Researcher: A phenylalanine stands out from a helix in this site, with a row of glutamates nearby. The target is a nucleotidyltransferase family protein from Enterococcus innesii: MMYTLTEIKQIVLPIAKKYGVAEMYLFGSYARGEADEQSDLDFAVKEDASGYLIDHYFSFVEELETAFQKEIDLIFLDSVNESATRFANRFAPRFEKDKVKVA

The binder is a nanobody, numbered sequentially rather than by an antibody scheme, and it starts as: QVQLQESGGGLVQAGGSLRLSCAASGNILGILDSGWYRQAPGKEREFVAGIFNGVLFIYADSVKGRFTISRDNAKNTVYLQMNSLKPEDTAVYYCAVRARLPDNPSRGDSYWGQGTQVTVSS

Computed backbone of the complex, before any changes:
Amino acid sequence: MMYTLTEIKQIVLPIAKKYGVAEMYLFGSYARGEADEQSDLDFAVKEDASGYLIDHYFSFVEELETAFQKEIDLIFLDSVNESATRFANRFAPRFEKDKVKVA
Amino acid sequence: QVQLQESGGGLVQAGGSLRLSCAASGNILGILDSGWYRQAPGKEREFVAGIFNGVLFIYADSVKGRFTISRDNAKNTVYLQMNSLKPEDTAVYYCAVRARLPDNPSRGDSYWGQGTQVTVSS
């Protein structure tokens, strides 16, 4: 299954609102226009002030995976712990260049 | 198919420590995400700590610096080391994982433990 950017935005927006997502970005092969049928969807999210997203993280990811019928890789923006920094640094130079706001 | 067994809860004095364990059993290809949540009487269940995408370690503000989540991938086990415990940490603690199974390798399924009681006396 492959998705256009328009389709991704249409699917993501109601789910992001449901879970208290302030900002959501696509990155990786889909954001670069290099995706194929085997490509995962890579998203970065920033939660709003409610804290609802992290409290319901597992449901959020399941809903995205169900909607897309694909594996979802998700990172949290604004995390300051070392592990989040290390994960973001693996994608950081390409993330800023490649990112596309989808919610 | 997949069962989570929590252990390590109990009664402890304020300032003390406990270590919770969560062993996942069953035929799984891997653990994608793991976390600890807690629910105090009369309150909503809340996030405590998690390991996401295998490498992202996230902690609730109320436990940062006191709690440490860790894992042993060979044993499919997740741990929560709880230090400097406070009466406010009293709750039932639940382990949760997203695991990929051979039957559906394209996505993860969520599993929750039954919970283990932690009681911190003053």

How do they meet?

Modeller: Every structure and effect here comes from computer prediction, with nothing measured in a laboratory. That phenylalanine is the target's Phe58. The binder's CDR3 covers it and reaches the glutamates, CDR1 and the framework meet the same helix, and CDR2 lies against target Ile75 and Phe76.

Researcher: What does the binder edit R98I/S110W do?

Modeller: In CDR3, Arg98 rests on target Phe58 and Val61 and forms a salt bridge with Glu65, while Ser110 hydrogen-bonds to target Glu62. Predicted affinity decreases sharply, and the binder has no reliable placement. Putting hydrophobic groups beside the glutamates is probably costly, though the two edits cannot be separated.

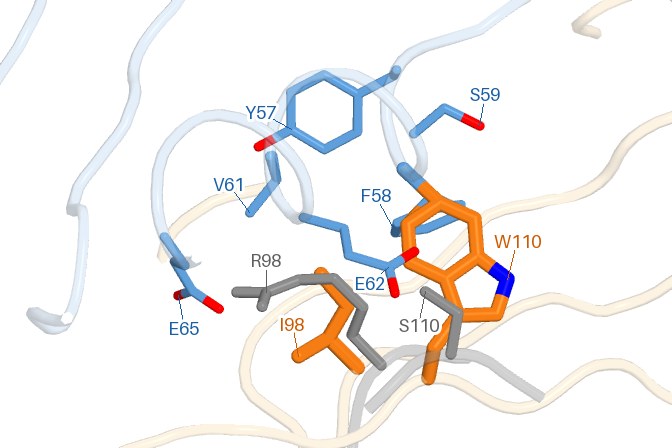
R98I/S110W near target Phe58, Val61, Glu62 and Glu65, with old side chains gray, new ones orange and target residues blue. These views use one predicted model apiece and draw its polar contacts as dashes; some don't hold up in repeat predictions, and the text doesn't count them.

Researcher: And F52Y/F57M, in CDR2?

Modeller: Phe52 lies against target Ile54 and Tyr57. Binder Phe57 touches target Ser83, and its backbone bonds to Asn81. The pair decreases predicted affinity. Tyr52 keeps the same neighbours, while Met57 only grazes Ser83 and loses the bond. The added hydroxyl may suit its hydrophobic surroundings poorly, but either edit could be responsible.

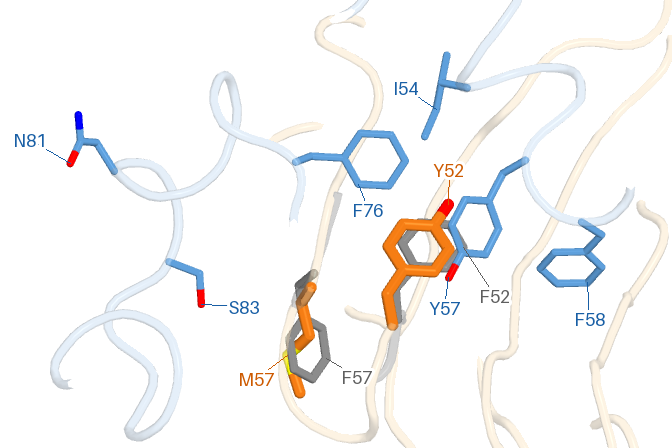
F52Y/F57M with target Ile54, Tyr57, Asn81 and Ser83.

Researcher: What about V97M/G108V, in CDR3?

Modeller: Val97 skims target Phe58, and the Gly108 backbone hydrogen-bonds to target Glu65. Here predicted affinity decreases. Both new residues make only marginal contact, the Glu65 bond disappears, and binder Asp33 leaves target Tyr57. Glycine may permit a loop shape that valine resists, although that edit is not isolated.

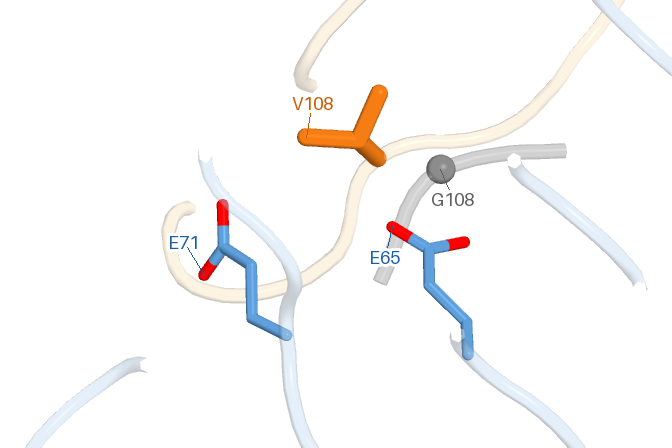
G108V beside target Glu65 and Glu71.

Researcher: How does G30E fare?

Modeller: Gly30, in CDR1, has no consistent contact with the target. Predicted affinity is about the same, so the parent sequence stays. Glu30 also finds no partner, which probably explains the tolerance. Binder Asp33 loses its hydrogen bond to target Tyr57 at no evident cost.

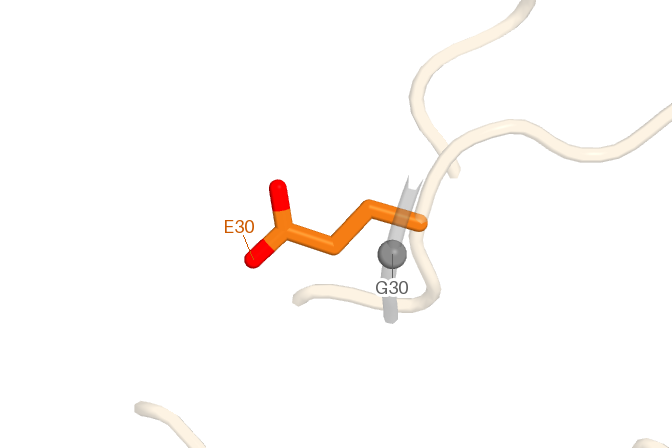
G30E, with no target residue close enough to draw.

Researcher: What happens with V97T/R98L?

Modeller: Val97 is at the edge of target Phe58, and Arg98 spans target Phe58, Val61 and Glu65. There is a decrease in predicted affinity. Thr97 stays peripheral, and Leu98 keeps the hydrophobic contacts without the salt bridge. Binder Asp109 also comes near target Glu62, so poorer charge matching is a plausible cause.

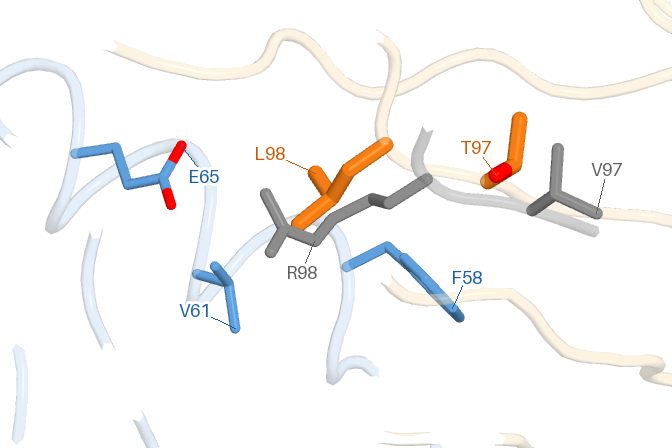
V97T/R98L with target Phe58, Val61 and Glu65.

Researcher: And R100K?

Modeller: Arg100, in CDR3, forms a salt bridge with target Glu71. Predicted affinity holds steady, and the edit is not kept. Lysine makes the same bridge, suggesting that either positive side chain serves.

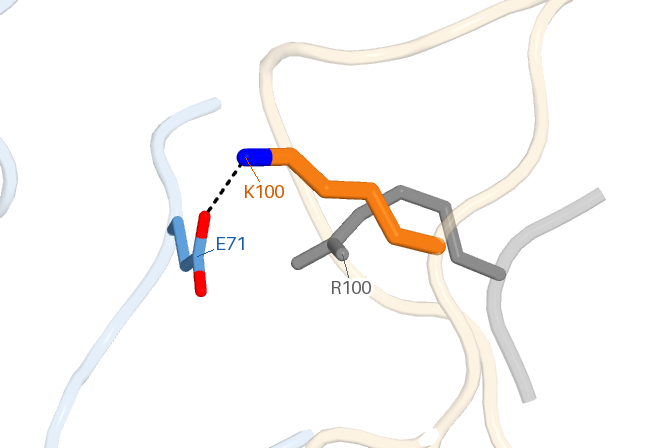
R100K beside target Glu71.

Researcher: What comes of A96N/D109E?

Modeller: Both are in CDR3, where Ala96 sits against target Phe58 and Asp109 brushes target Glu62. Predicted affinity decreases greatly. The replacements keep those contacts, but others are lost, including binder Phe47 against target Asp55 and the backbone bond to target Asn81. A larger, polar residue at 96 might shift the binder, though Glu109 could contribute.

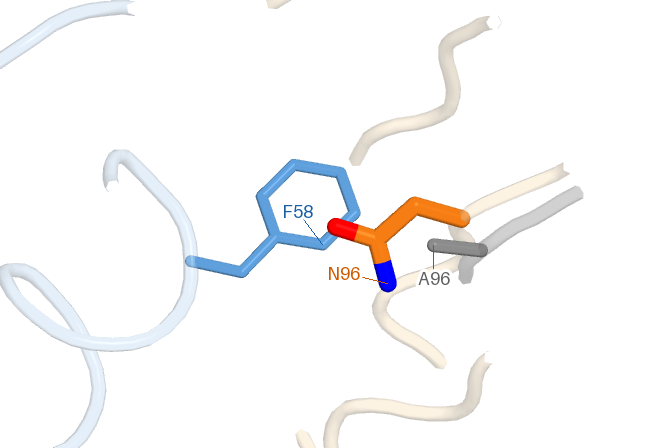
A96N beside target Phe58.

Researcher: What does F52R do?

Modeller: It replaces the ring lying against target Ile54 and Tyr57. The decrease in predicted affinity is large, and no dependable complex emerges. This hydrophobic patch probably cannot compensate for burying a charge.

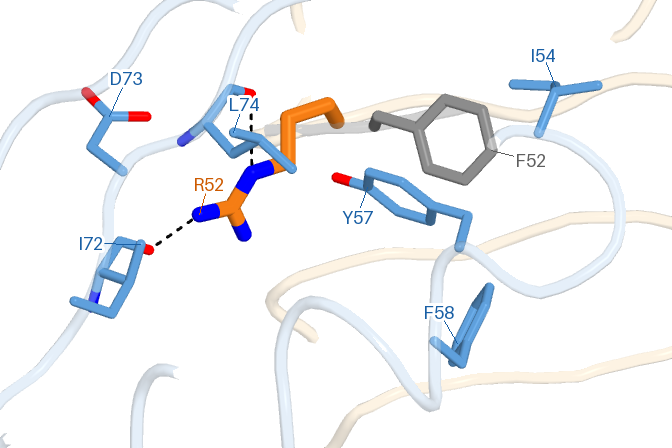
R52 from the F52R edit among target Ile54, Tyr57, Phe58 and Leu74.

Researcher: And R98M by itself?

Modeller: Arg98 combines contact on target Phe58 and Val61 with the Glu65 salt bridge. Predicted affinity decreases steeply. Methionine keeps the hydrophobic contacts but loses the bridge, and CDR2 loses hydrogen bonds to target Leu74 and Asn81. Every design with an uncharged residue here fares worse, which suggests that the charge matters.

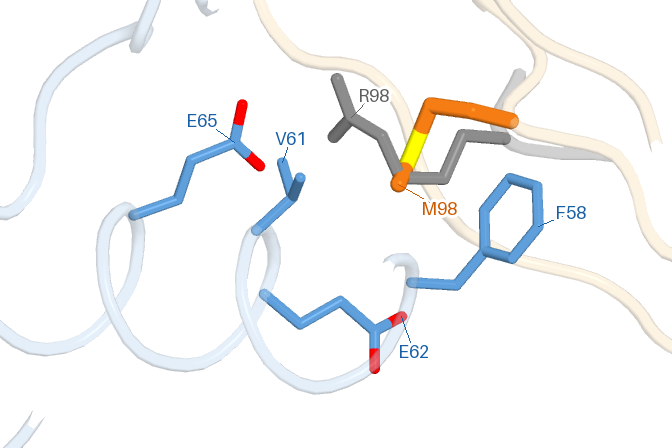
R98M with target Phe58, Val61, Glu62 and Glu65.

Researcher: How about F57I?

Modeller: Binder Phe57 contacts target Ser83 and bonds through its backbone to Asn81. Predicted affinity increases, and this design becomes the parent sequence. Ile57 itself only grazes target Ser79, but binder Tyr37, Asn53 and Leu56 gain contacts with target Phe58, Ile75 and Val80, respectively. The benefit may be indirect, with the branched side chain helping CDR2 settle differently. The Asn81 bond appears dispensable.

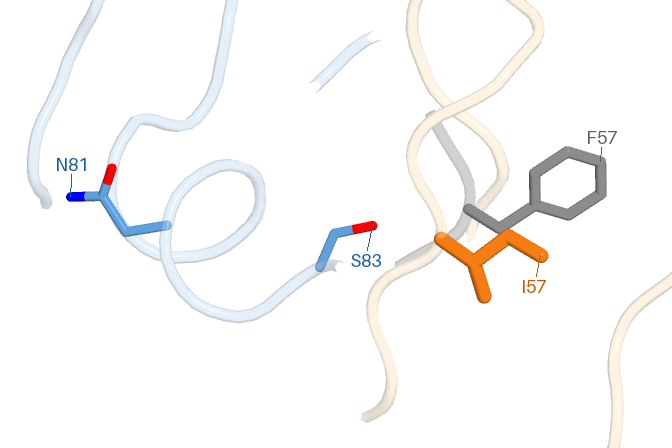
F57I near target Asn81 and Ser83.

Researcher: What does N53T do on that parent sequence?

Modeller: Asn53, in CDR2, now rests on target Ile75. Predicted affinity is essentially unchanged, and asparagine stays. Threonine keeps the contact and hydrogen-bonds to the backbone of target Leu74, while binder Ser110 leaves target Phe58. The gain and loss may cancel.

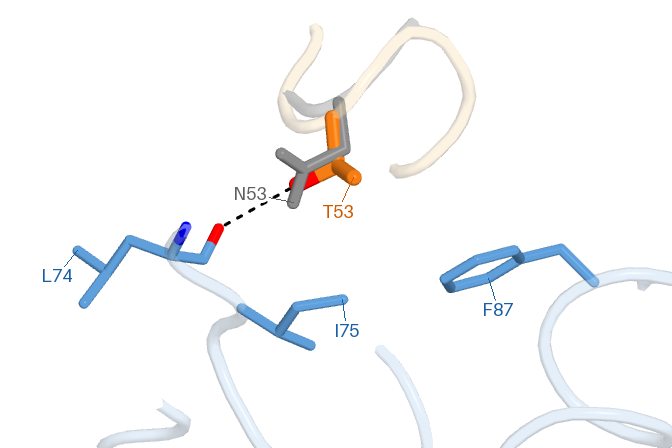
N53T with target Leu74, Ile75 and Phe87.

Researcher: And A96F/P105Y?

Modeller: Ala96 meets target Phe58, and Pro105, further along CDR3, just reaches target Glu71. This design decreases predicted affinity severely and has no trustworthy binding position. A ring may not fit where alanine's methyl sits, but losing proline could also disturb the loop.

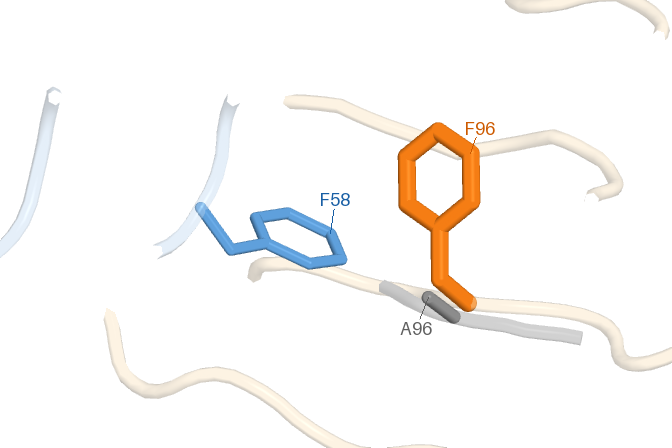
A96F beside target Phe58.

Researcher: What about A96S/S106V?

Modeller: Ala96 has its contact with target Phe58, and Ser106, also in CDR3, lightly touches target Glu71. Predicted affinity decreases by a wide margin. Ser96 still meets Phe58 and Val106 lies against target Gln69 and Lys70, but binder Tyr37, Asn53 and Val55 lose contacts with target Phe58, Ile75 and Phe87. Valine may draw the loop into an arrangement that costs contacts elsewhere, though it is not tested alone.

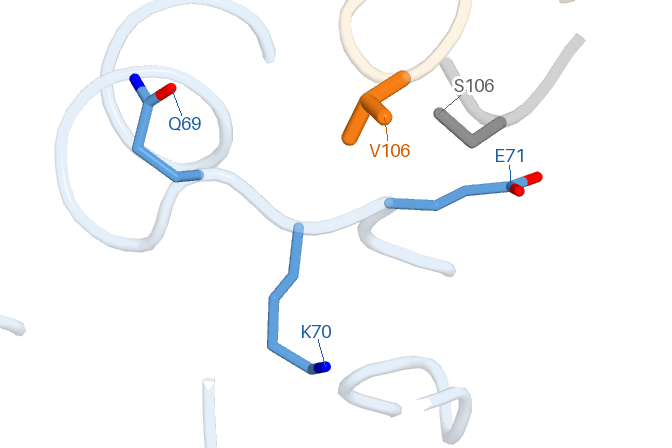
S106V with target Gln69, Lys70 and Glu71.

Researcher: How does L56Q/D109Y fare?

Modeller: Leu56, in CDR2, touches target Ile75, Val80 and Phe87, while Asp109 now has no regular partner. The pair increases predicted affinity, and both edits join F57I in the parent sequence. Gln56 lies along target Ile75 and Phe76 and hydrogen-bonds to the Phe76 backbone. Tyr109 only skims target Glu62 and Glu65, but binder Arg107 gains a salt bridge with Glu62. Bonding to the strand and removing a negative charge near the glutamates could each help; their shares are unknown.

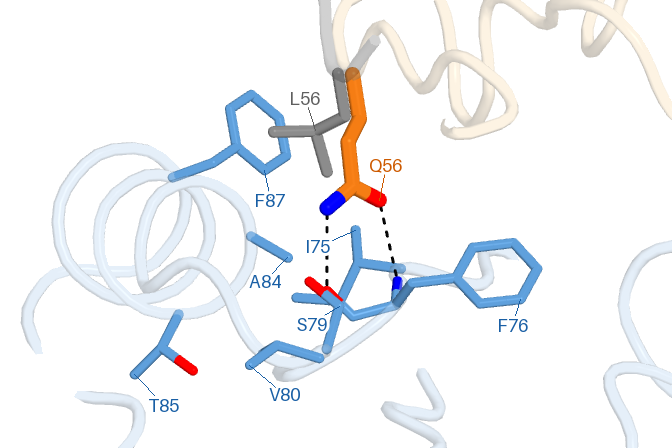
L56Q with target Ile75, Phe76, Val80 and Phe87.

Researcher: What happens with N53S/A96S?

Modeller: Asn53 contacts target Ile75, and Ala96 contacts target Phe58. Predicted affinity stays level, so neither edit is carried forward. Ser53 trades its Ile75 contact for a bond to the target's Leu74 backbone, and Ser96 remains against Phe58. Serine can evidently fit at 96, which points toward Val106 in the earlier pair, although the parent sequence differs.

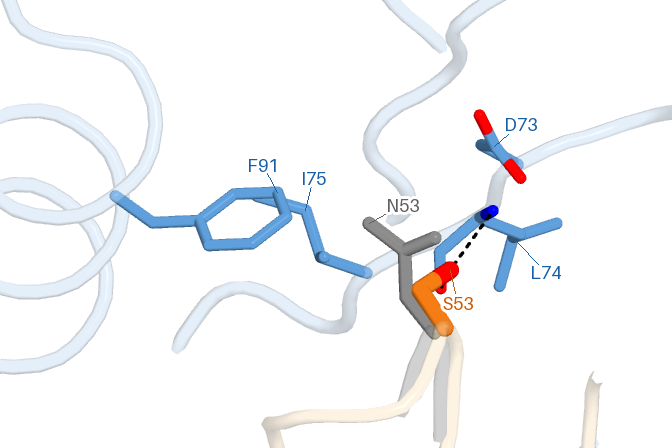
N53S near target Asp73, Leu74 and Ile75.

Researcher: And I58T?

Modeller: Binder Ile58, in CDR2, nestles against target Ile54 and Phe76. With threonine, predicted affinity decreases. Thr58 instead touches and hydrogen-bonds to target Ser79, which probably does not repay the lost hydrophobic contact.

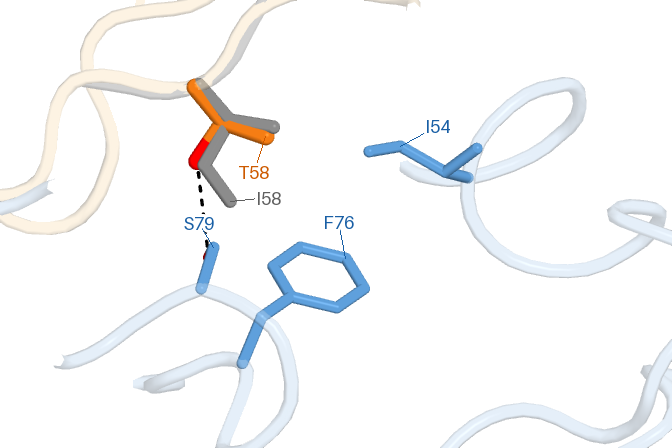
I58T with target Ile54, Phe76 and Ser79.

Researcher: What does D33Y do?

Modeller: Asp33, in CDR1, touches target Tyr57 and Phe58 and hydrogen-bonds to the former. Predicted affinity shows no clear change, and aspartate stays. Tyr33 contacts both rings without the bond, while other binder contacts come and go. As with G30E, that bond seems to matter little.

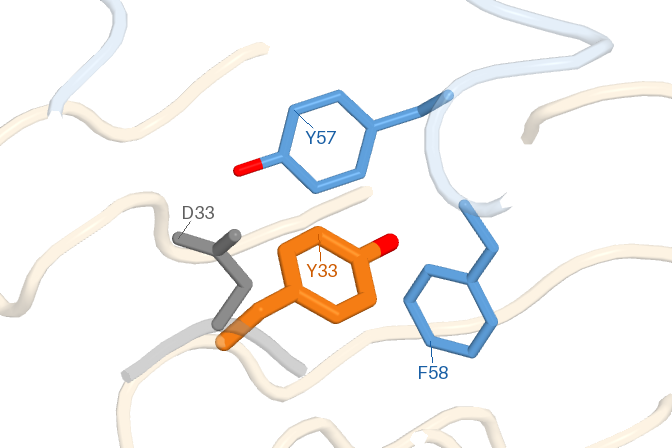
D33Y beside target Tyr57 and Phe58.

Researcher: Which design is best overall?

Modeller: The one carrying L56Q/F57I/D109Y. Its predicted affinity increases greatly over the start, and its interface is modelled with confidence. Its sequence is: QVQLQESGGGLVQAGGSLRLSCAASGNILGILDSGWYRQAPGKEREFVAGIFNGVQIIYADSVKGRFTISRDNAKNTVYLQMNSLKPEDTAVYYCAVRARLPDNPSRGYSYWGQGTQVTVSS

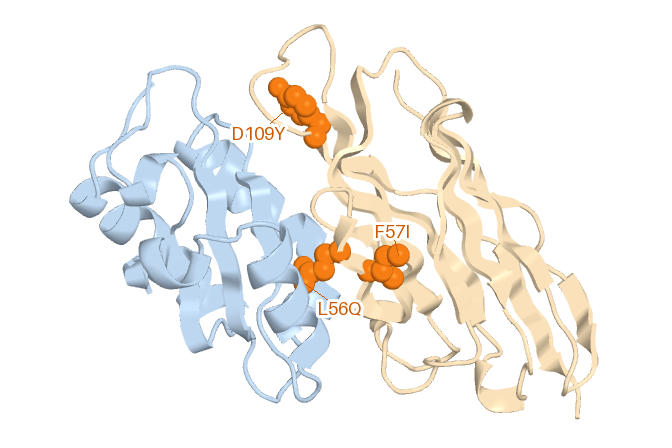
The whole final complex, with the target pale blue, the binder pale orange and the side chains changed by L56Q/F57I/D109Y as orange spheres.

Researcher: So what does this target want from a binder?

Modeller: The predictions favor hydrophobic cover for target Ile54, Tyr57, Phe58 and Phe76. Binder Phe52 and Ile58 supply much of it, with Tyr37 and a small residue at 96, alanine or possibly serine, against target Phe58.

They also favor positive charge facing the glutamates: binder Arg98 for target Glu65, Arg107 for Glu62, and arginine or lysine at 100 for Glu71. In CDR2, isoleucine is preferred to phenylalanine at 57. Glutamine at 56, bonding to the target's strand, is favored together with tyrosine in place of aspartate at 109. Binder positions 30, 33 and 53 tolerate the replacements tried.

The predictions argue against an uncharged residue at binder position 98, arginine at 52 and threonine at 58. Less certainly, because those edits come in pairs, they also disfavor bulk at 96 and valine at 106 or 108.